# Refining a nanobody against TonB

The target is the energy transducer TonB from Rhodovastum atsumiense.

Target sequence: MPATTPIAAPAGPSQPQAAGTPAAPPHPPADYIGRIQARLLAVKRYPAEARARGEEGTVLLRFVLAADGEVLSARVIRSSGVTSLDTEGLAMIARAAPFPPLPDELRATPLALAVPVTFSLRSR

Starting nanobody, numbered sequentially along the chain: DVQLVESGGGLVQPGGSLRLSCAASGDTSYIYMTGWYRQAPGKQRELVATIESDGDINYADSVKGRFTISRDNAKNTVYLQMNSLRPEDTAVYYCNAVLISRSLTMRSYWGQGTLVTVSS

Predicted complex (target, then binder):
Amino acid sequence: MPATTPIAAPAGPSQPQAAGTPAAPPHPPADYIGRIQARLLAVKRYPAEARARGEEGTVLLRFVLAADGEVLSARVIRSSGVTSLDTEGLAMIARAAPFPPLPDELRATPLALAVPVTFSLRSR
Amino acid sequence: DVQLVESGGGLVQPGGSLRLSCAASGDTSYIYMTGWYRQAPGKQRELVATIESDGDINYADSVKGRFTISRDNAKNTVYLQMNSLRPEDTAVYYCNAVLISRSLTMRSYWGQGTLVTVSS
């Protein structure tokens, strides 16, 4: 399965290795990403004004997690085109905090994540 | 920056009531959402209730009908009225403020917590 969640601090381009070159940060495991998405889904609400206007869209959110799962920062990096949906995306992150603690192998540095959140009125 | 100070915790018998207060100070004009979370020993912190700047309120299922969140904008204070308390409500309760800028950047601030103990 392709990875769908980018890591904020990818390894740099190919270059000669020198003594002490920092290791690239690892990618988060897929099961951890699934737990993040499940927490966001559990606290997702459709803003009433957006529902009343039939507004839909996808907001791309970037947020940074501490080792214990606390949210250090968050922002919208791609708007849905609807202000209330963008704001709900950020509120979802706040309501879901703290997220599950980072896996042990990732706890040395804060983890940056980019996660899409889709608002659709076509329920199945 | 926003500073949050909780008060009103204490020891109460099952079935009793407490009212928690969260006073906000500092740059409070951008507060989008204020809420209460709780953390029982050995558990992760969990949402209890939130109130948004437009007045929209949300409760965790475990507290609906027993807890009421409210806000006094003149005092920059949010309250949690806790009724029909149960031993499983025992936790440290934290106030949270979420600020969202016009550039759609979010910051979250926490108080230091107030202990609520419901003895069985």
């Amino acid at each position: 399965m392709p990875a769908t969640t980018p890591i904020a601090a990818p390894a740099g381009p190919s270059q000669p290795q020198a003594a002490g070159t920092p290791a690239a940060p690892p990618h988060p495991p897929a099961d951890y990403i699934g737990r993040i998405q499940a927490r966001l889904l559990a606290v997702k609400r459709y803003p009433a004004e957006a529902r009343a206007r039939g507004e839909e869209g996808t907001v791309l959110l970037r947020f940074v997690l501490a080792a214990d799962g606390e949210v250090l920062s968050a922002r919208v990096i791609r708007s849905s085109g609807v202000t209330s949906l963008d704001t709900e995306g950020l509120a979802m992150i706040a309501r879901a905090a703290p997220f599950p603690p980072l896996p042990d192998e990732l706890r040395a540095t804060p983890l940056a994540l980019a996660v899409p959140v889709t608002f659709s009125l076509r329920s199945r | 920056d926003v500073q949050l100070v909780e008060s009103g915790g204490g020891l109460v018998q099952p079935g009793g009531s407490l009212r928690l207060s969260c006073a906000a100070s500092g740059d409070t004009s951008y507060i989008y959402m204020t809420g209460w979370y709780r953390q029982a020993p050995g558990k992760q912190r969990e949402l209890v209730a939130t109130i948004e700047s437009d007045g929209d309120i949300n409760y965790a299922d475990s507290v609906k009908g027993r807890f009421t969140i409210s806000r006094d904008n003149a005092k920059n204070t949010v309250y949690l009225q806790m009724n029909s308390l149960r031993p499983e409500d025992t936790a440290v309760y934290y106030c949270n403020a979420v600020l969202i800028s016009r550039s759609l950047t979010m910051r979250s601030y926490w108080g230091q917590g107030t202990l609520v103990t419901v003895s069985s």

All structures and binding outcomes here are computed predictions, not measurements.

## Round 1: Thr105Asp + Met106Ser

What happens when the binder's CDR3 loop gains an acid and trades methionine for serine?

Result: Predicted binding is weaker, and the starting design remains the parent. Its Met106 pairs backbone to backbone with target Ala74 and rests against Ala74, Leu90 and Ala94, while its Thr105 only grazes the target. Serine probably cannot cover this nonpolar patch, but the variant has no reliable pose, and the replacements cannot be judged separately.

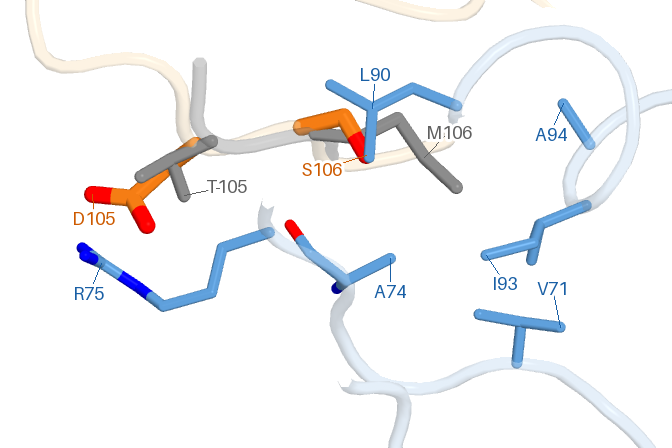
Met106Ser + Thr105Asp overlaid on the parent's pose, with old side chains gray, new ones orange, and target residues including Ala74, Leu90 and Ala94 blue. These views use one predicted model apiece and draw its polar contacts as dashes; a bond that most other predictions lack is treated as absent in the text.

## Round 2: Tyr32Glu + Thr105Ala

How does an acid in place of a CDR1 ring fare alongside a smaller residue 105?

Result: Predicted binding is much weaker, so the parent stays. Binder Tyr32 lies against Thr87 on a target helix, and glutamate may be a poor substitute for its broad ring. With no dependable model of the complex, and Thr105 also changed, that explanation is tentative.

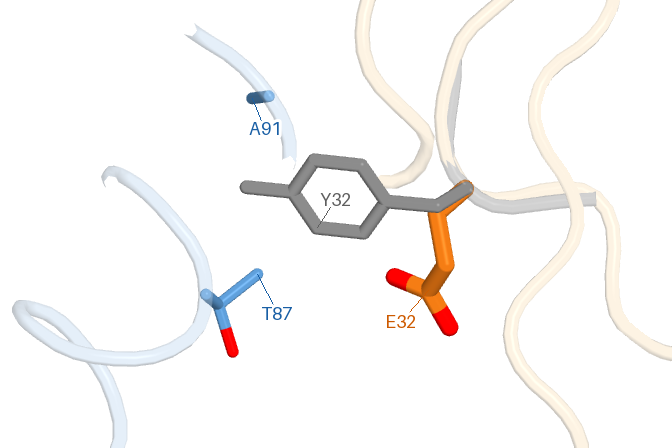
Tyr32Glu overlaid on the parent's pose, near target Thr87 and Ala91.

## Round 3: Ser108Thr

Does an extra methyl group in CDR3 matter?

Result: Predicted binding is about the same, and serine is retained. Binder Ser108 has no consistent target partner, and threonine merely brushes target Val71, apparently too lightly to count.

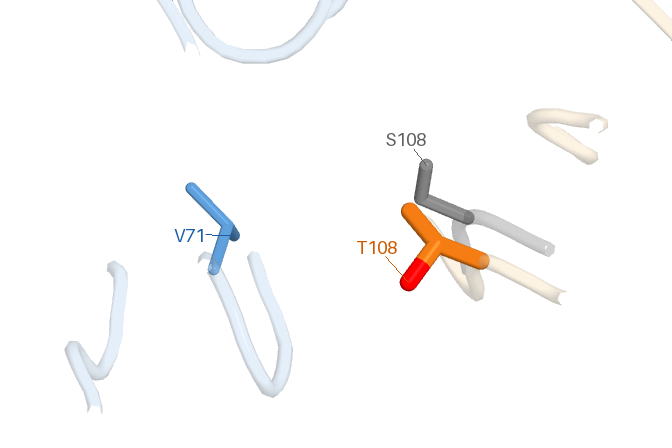
Ser108Thr beside target Val71.

## Round 4: Arg107Val

What follows when a long, charged CDR3 side chain becomes short and nonpolar?

Result: The replacement makes predicted binding far weaker and is dropped. Binder Arg107 makes no lasting target contact, and the variant cannot be placed with confidence, so contacts do not explain the loss. An effect on loop shape or charge is possible.

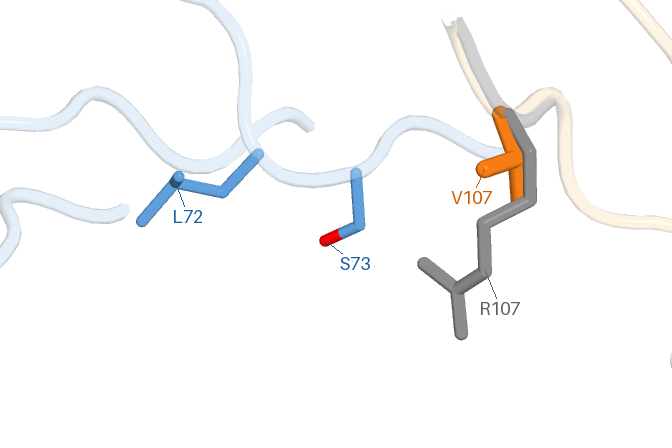
Arg107Val overlaid on the parent's pose, near target Leu72 and Ser73.

## Round 5: Thr28Ile + Tyr30Arg

What do isoleucine and arginine bring to CDR1?

Result: Predicted binding is stronger, and this variant becomes the parent. Neither position steadily touches the target before or after. The benefit may be indirect, and it cannot be assigned to either replacement alone.

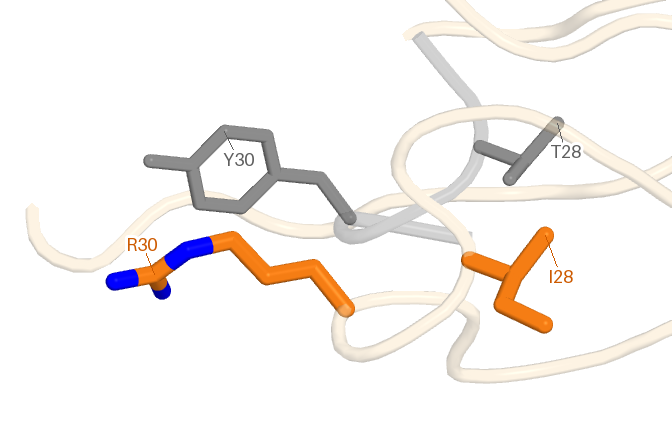
Thr28Ile + Tyr30Arg, with no target residue close enough to draw.

## Round 6: Ile57Thr

Does a more polar side chain in CDR2 make a difference?

Result: Predicted binding barely moves, and the parent stands. Binder Ile57 skims target Arg45, whereas threonine has no regular contact, suggesting that this touch contributes little.

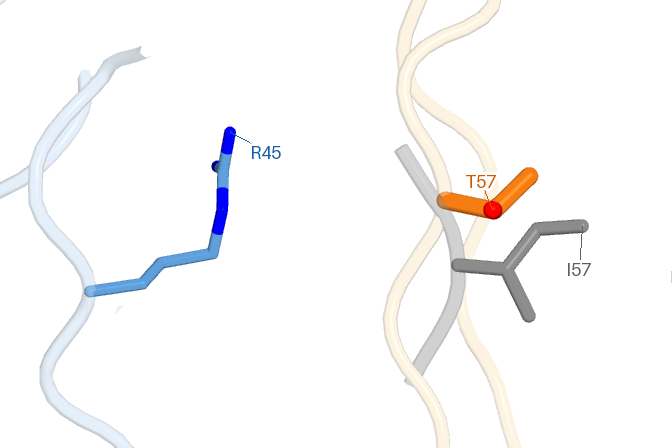
Ile57Thr near target Arg45.

## Round 7: Asp56Glu + Leu99Arg

What if a CDR2 acid lengthens while CDR3 gains a positive charge?

Result: The pair gives stronger predicted binding and is carried forward. Binder Asp56 forms a salt bridge with target Arg45, which Glu56 only grazes in this model, and binder position 99 has no steady contact either way.

Elsewhere, binder Tyr32 and Trp110 gain hydrogen bonds to target Arg95 and Glu70 respectively, and binder Met106 meets target Ile93. Binder Gln44 loses a hydrogen bond to the backbone of target Asp68, and the binder's own Arg45 loses its salt bridge to target Glu70. The gain may reflect this wider rearrangement, with neither replacement isolated as the cause.

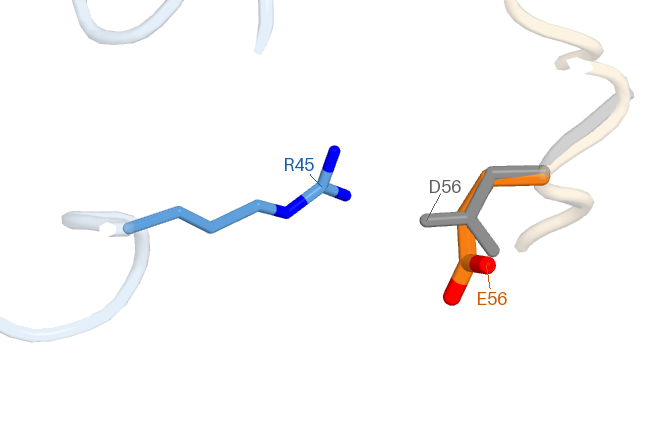
Asp56Glu beside target Arg45, with the old binder overlaid on the new pose.

## Round 8: Thr34Leu + Ile57Thr

How does threonine at 57 behave when paired with a CDR1 leucine?

Result: Predicted binding is essentially unchanged, and neither replacement is kept. Both positions lack stable target contacts in parent and variant, which fits the outcome.

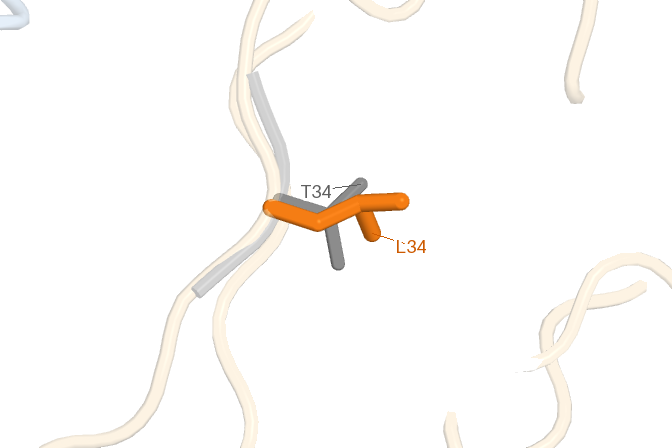
Thr34Leu, with no target residue near enough to show.

## Round 9: Met33Val + Thr105Arg

What comes of shortening a CDR1 side chain and placing arginine at 105?

Result: Predicted binding is much weaker, leaving the parent in place. Binder Met33 sits against target Ala94 and Arg95, while binder Thr105 lightly touches target Ala74, Arg75 and Leu90. Valine may fall short of the helix, or the new arginine may repel target Arg75, but the variant yields no trustworthy pose for checking either idea.

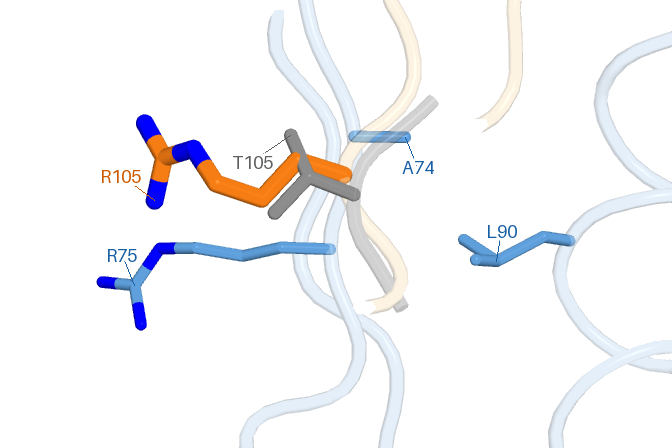
Thr105Arg with target Ala74, Arg75 and Leu90.

## Round 10: Ser101Asp + Thr105Ile

How does CDR3 respond to an acid at 101 and a nonpolar branch at 105?

Result: Predicted binding holds about level, so the parent continues. Binder position 101 remains without a steady partner. Isoleucine makes fuller contact with target Arg75 than threonine does, yet the pair shows no net benefit.

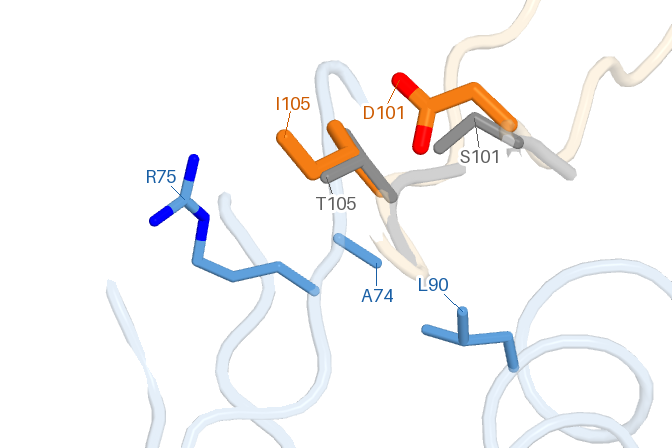
Thr105Ile + Ser101Asp with target Ala74, Arg75 and Leu90.

## Round 11: Tyr32Met + Leu104Val

What happens with a flexible chain at 32 and a shorter branch at 104?

Result: Far weaker predicted binding rules out this pair. Binder Tyr32 contacts target Ala91 and Ala94 and hydrogen-bonds to Arg95, but methionine keeps only Ala91. Binder Leu104 lies against target Val76 and Asp86 and shares a backbone hydrogen bond with Val76. Valine still touches Val76 but loses the rest, so either replacement could be responsible.

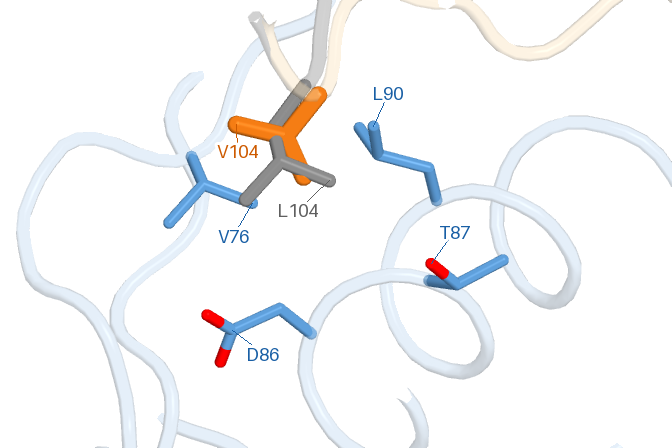
Leu104Val among target Val76, Asp86, Thr87 and Leu90.

## Round 12: Ser108Arg

What does a long, positively charged side chain do at 108?

Result: Predicted binding becomes stronger, and Arg108 joins the parent. Serine only brushes target Val71, whereas arginine settles against it and hydrogen-bonds to the backbone of target Ala94. Its reach and hydrogen-donating tip plausibly supply what the short threonine of round 3 cannot.

Binder Gln44 also regains its bond to target Asp68, although binder Met33 loses contact with target Arg95, and binder Met106 with target Val71 and Ile93.

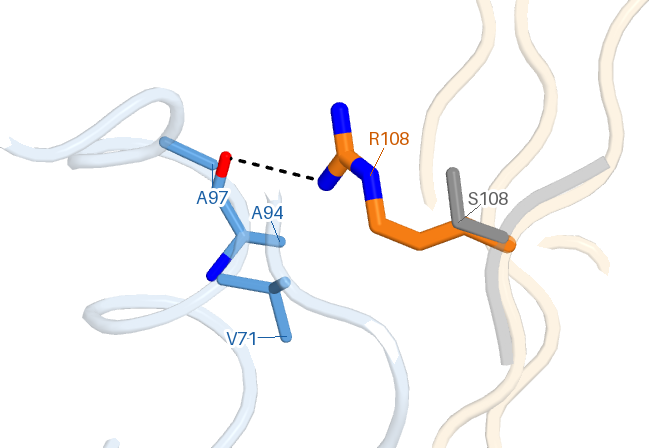
Ser108Arg with target Val71, Ala94 and Ala97.

## Round 13: Glu52Trp + Thr105Trp

How do bulky rings in CDR2 and CDR3 fare?

Result: Predicted binding is much weaker, and both are discarded. Binder Glu52 forms salt bridges with target Arg45 and Arg95, which tryptophan exchanges for packing against target Ala91, Ala94 and Arg95. Binder position 105 touches target Arg75 either way. Lost charge pairing is a likely contributor, though binder Met33, Gln44 and Arg108 also lose contacts.

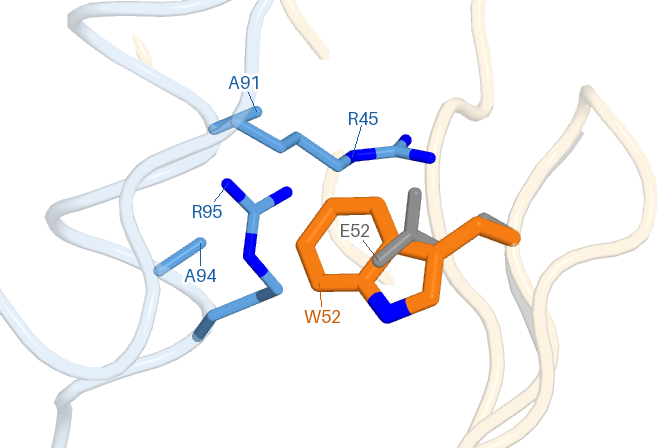
Glu52Trp among target Arg45, Ala91, Ala94 and Arg95.

## Round 14: Thr105Tyr

What does a ring at 105 do on its own?

Result: Tyrosine gives weaker predicted binding, so threonine stays. Both rest against target Arg75. Binder Ile100 gains contact with target Thr87 while binder Arg108 leaves target Val71, suggesting that the ring shifts the loop unfavorably.

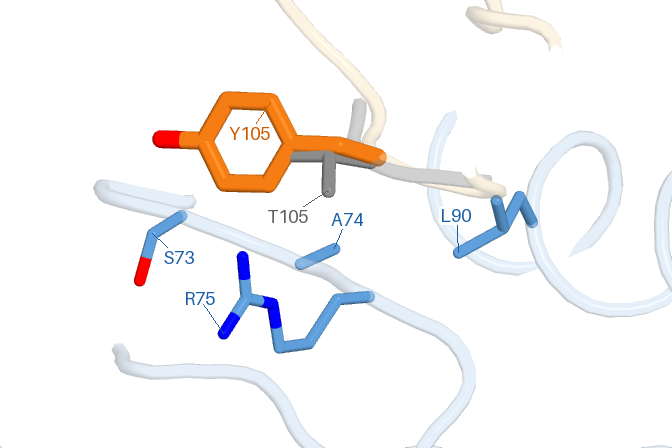
Thr105Tyr near target Ser73, Ala74, Arg75 and Leu90.

## Round 15: Asp54Pro + Met106Phe

What if CDR2 takes a proline and residue 106 becomes aromatic?

Result: Predicted binding is far weaker, and the parent is retained. Phenylalanine preserves the contacts of binder Met106 and adds target Val71, which binder Arg108 loses. Binder position 54 has no steady partner in either form. The ring may crowd the arginine, or proline may distort CDR2.

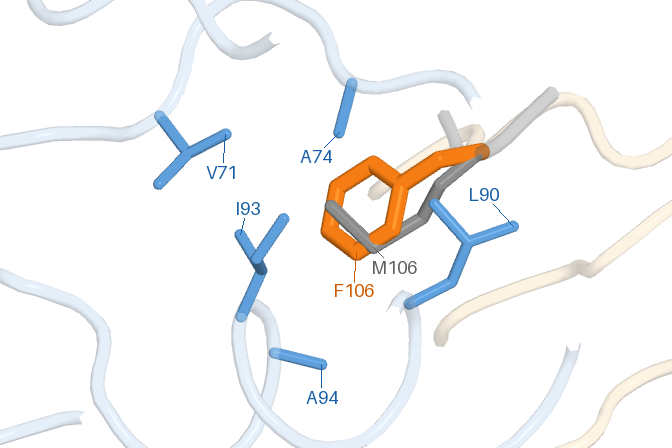
Met106Phe among target Val71, Ala74, Leu90, Ile93 and Ala94.

## Round 16: Glu52Arg + Leu104Val

What follows from reversing the charge at 52 while shortening residue 104?

Result: This variant has much weaker predicted binding and is set aside. Binder position 52 trades its salt bridges to target Arg45 and Arg95 for a pairing with target Glu88. Binder Val104 keeps its backbone bond this time but loses leucine's packing against target Val76, Asp86 and Leu90. Both changes plausibly hurt.

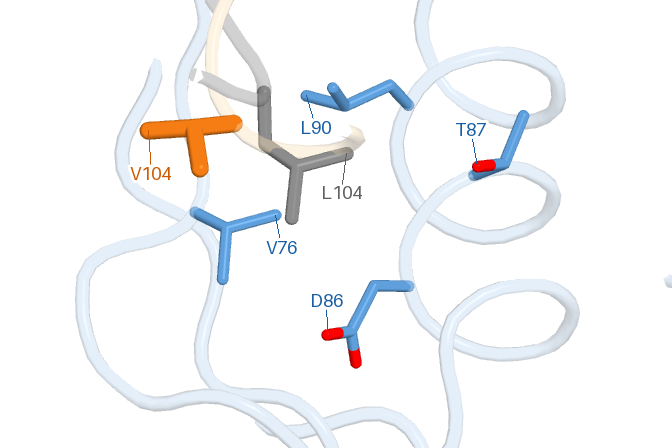
Leu104Val with target Val76, Asp86, Thr87 and Leu90.

## Round 17: Thr105Tyr + Arg108Ile

How does tyrosine at 105 combine with a nonpolar residue 108?

Result: Predicted binding is far weaker, so neither is adopted. Tyrosine still meets target Arg75. Isoleucine touches target Val71 and Ala94, but its side chain cannot make arginine's hydrogen bond. Since tyrosine alone costs less, the extra loss points to Arg108Ile, perhaps through that missing bond.

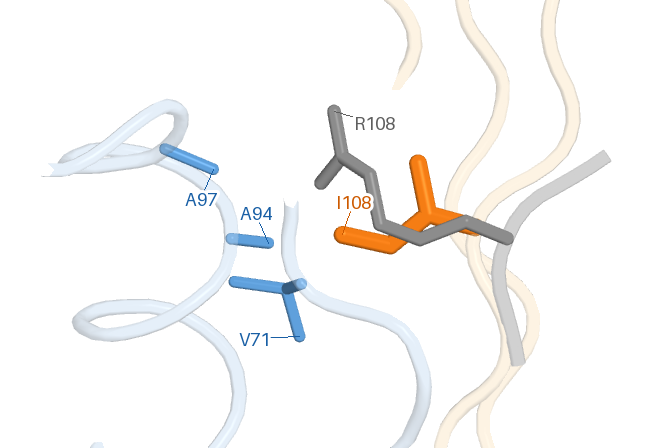
Arg108Ile beside target Val71, Ala94 and Ala97.

## Round 18: Tyr32Phe + Asp54Tyr

What happens when residue 32 loses its hydroxyl and residue 54 gains a ring?

Result: Predicted binding is weaker, and the parent stays. Either ring at binder position 32 contacts target Ala91, and binder position 54 still has no consistent partner. The contacts leave this decline unexplained.

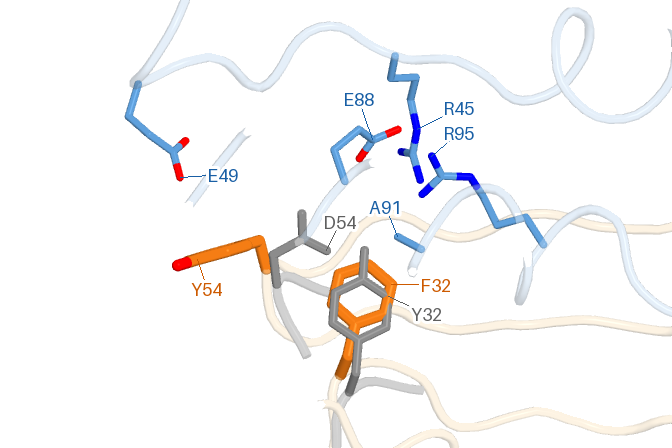
Tyr32Phe + Asp54Tyr with target Arg45, Glu49, Glu88, Ala91 and Arg95.

## The final design and what the target wants

The best design comes from round 12 and carries Thr28Ile + Tyr30Arg + Asp56Glu + Leu99Arg + Ser108Arg. Its predicted binding is much stronger than the starting design's, and its interface is modelled with confidence.

Final sequence: DVQLVESGGGLVQPGGSLRLSCAASGDISRIYMTGWYRQAPGKQRELVATIESDGEINYADSVKGRFTISRDNAKNTVYLQMNSLRPEDTAVYYCNAVRISRSLTMRRYWGQGTLVTVSS

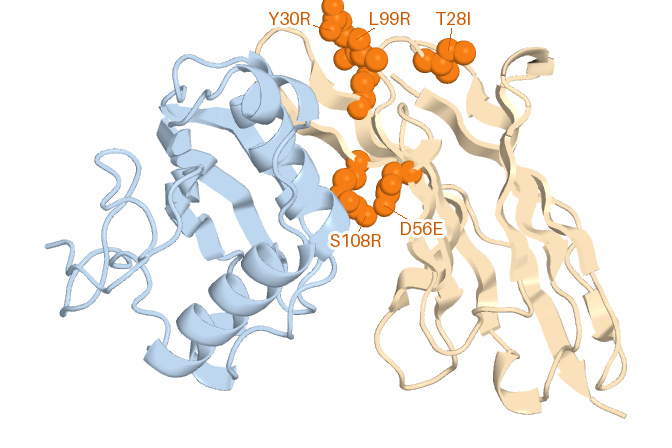
The final complex, with the target pale blue, the binder pale orange and side chains that differ from the start as orange spheres.

The predictions favor a CDR3 that pairs with the target's strand and covers the neighboring nonpolar surface. Binder Leu104 and Met106 make backbone bonds to target Val76 and Ala74 and, with binder Val98 and Ile100, cover target Leu90 and Ala94. At binder position 108 they favor arginine, which reaches both target Val71 and the Ala94 backbone.

In CDR2, acids suit the target's arginines: in the final model, binder Glu52 pairs with target Arg45 and Arg95, and binder Glu56 with target Arg45. Binder Tyr32 and Met33 supply a ring and a long nonpolar chain against target Ala91 and Ala94. From the framework, Tyr37 rests on target Pro98, while Gln44 hydrogen-bonds to the backbone of target Asp68 and Phe99.

The predictions disfavor tyrosine at binder position 105 and valine at 107, even though Arg107 has no steady target contact. They also caution against shortening binder residues 33, 104 or 106, putting a ring at 106, replacing Tyr32 or removing the acid at 52, although that evidence comes only from paired replacements.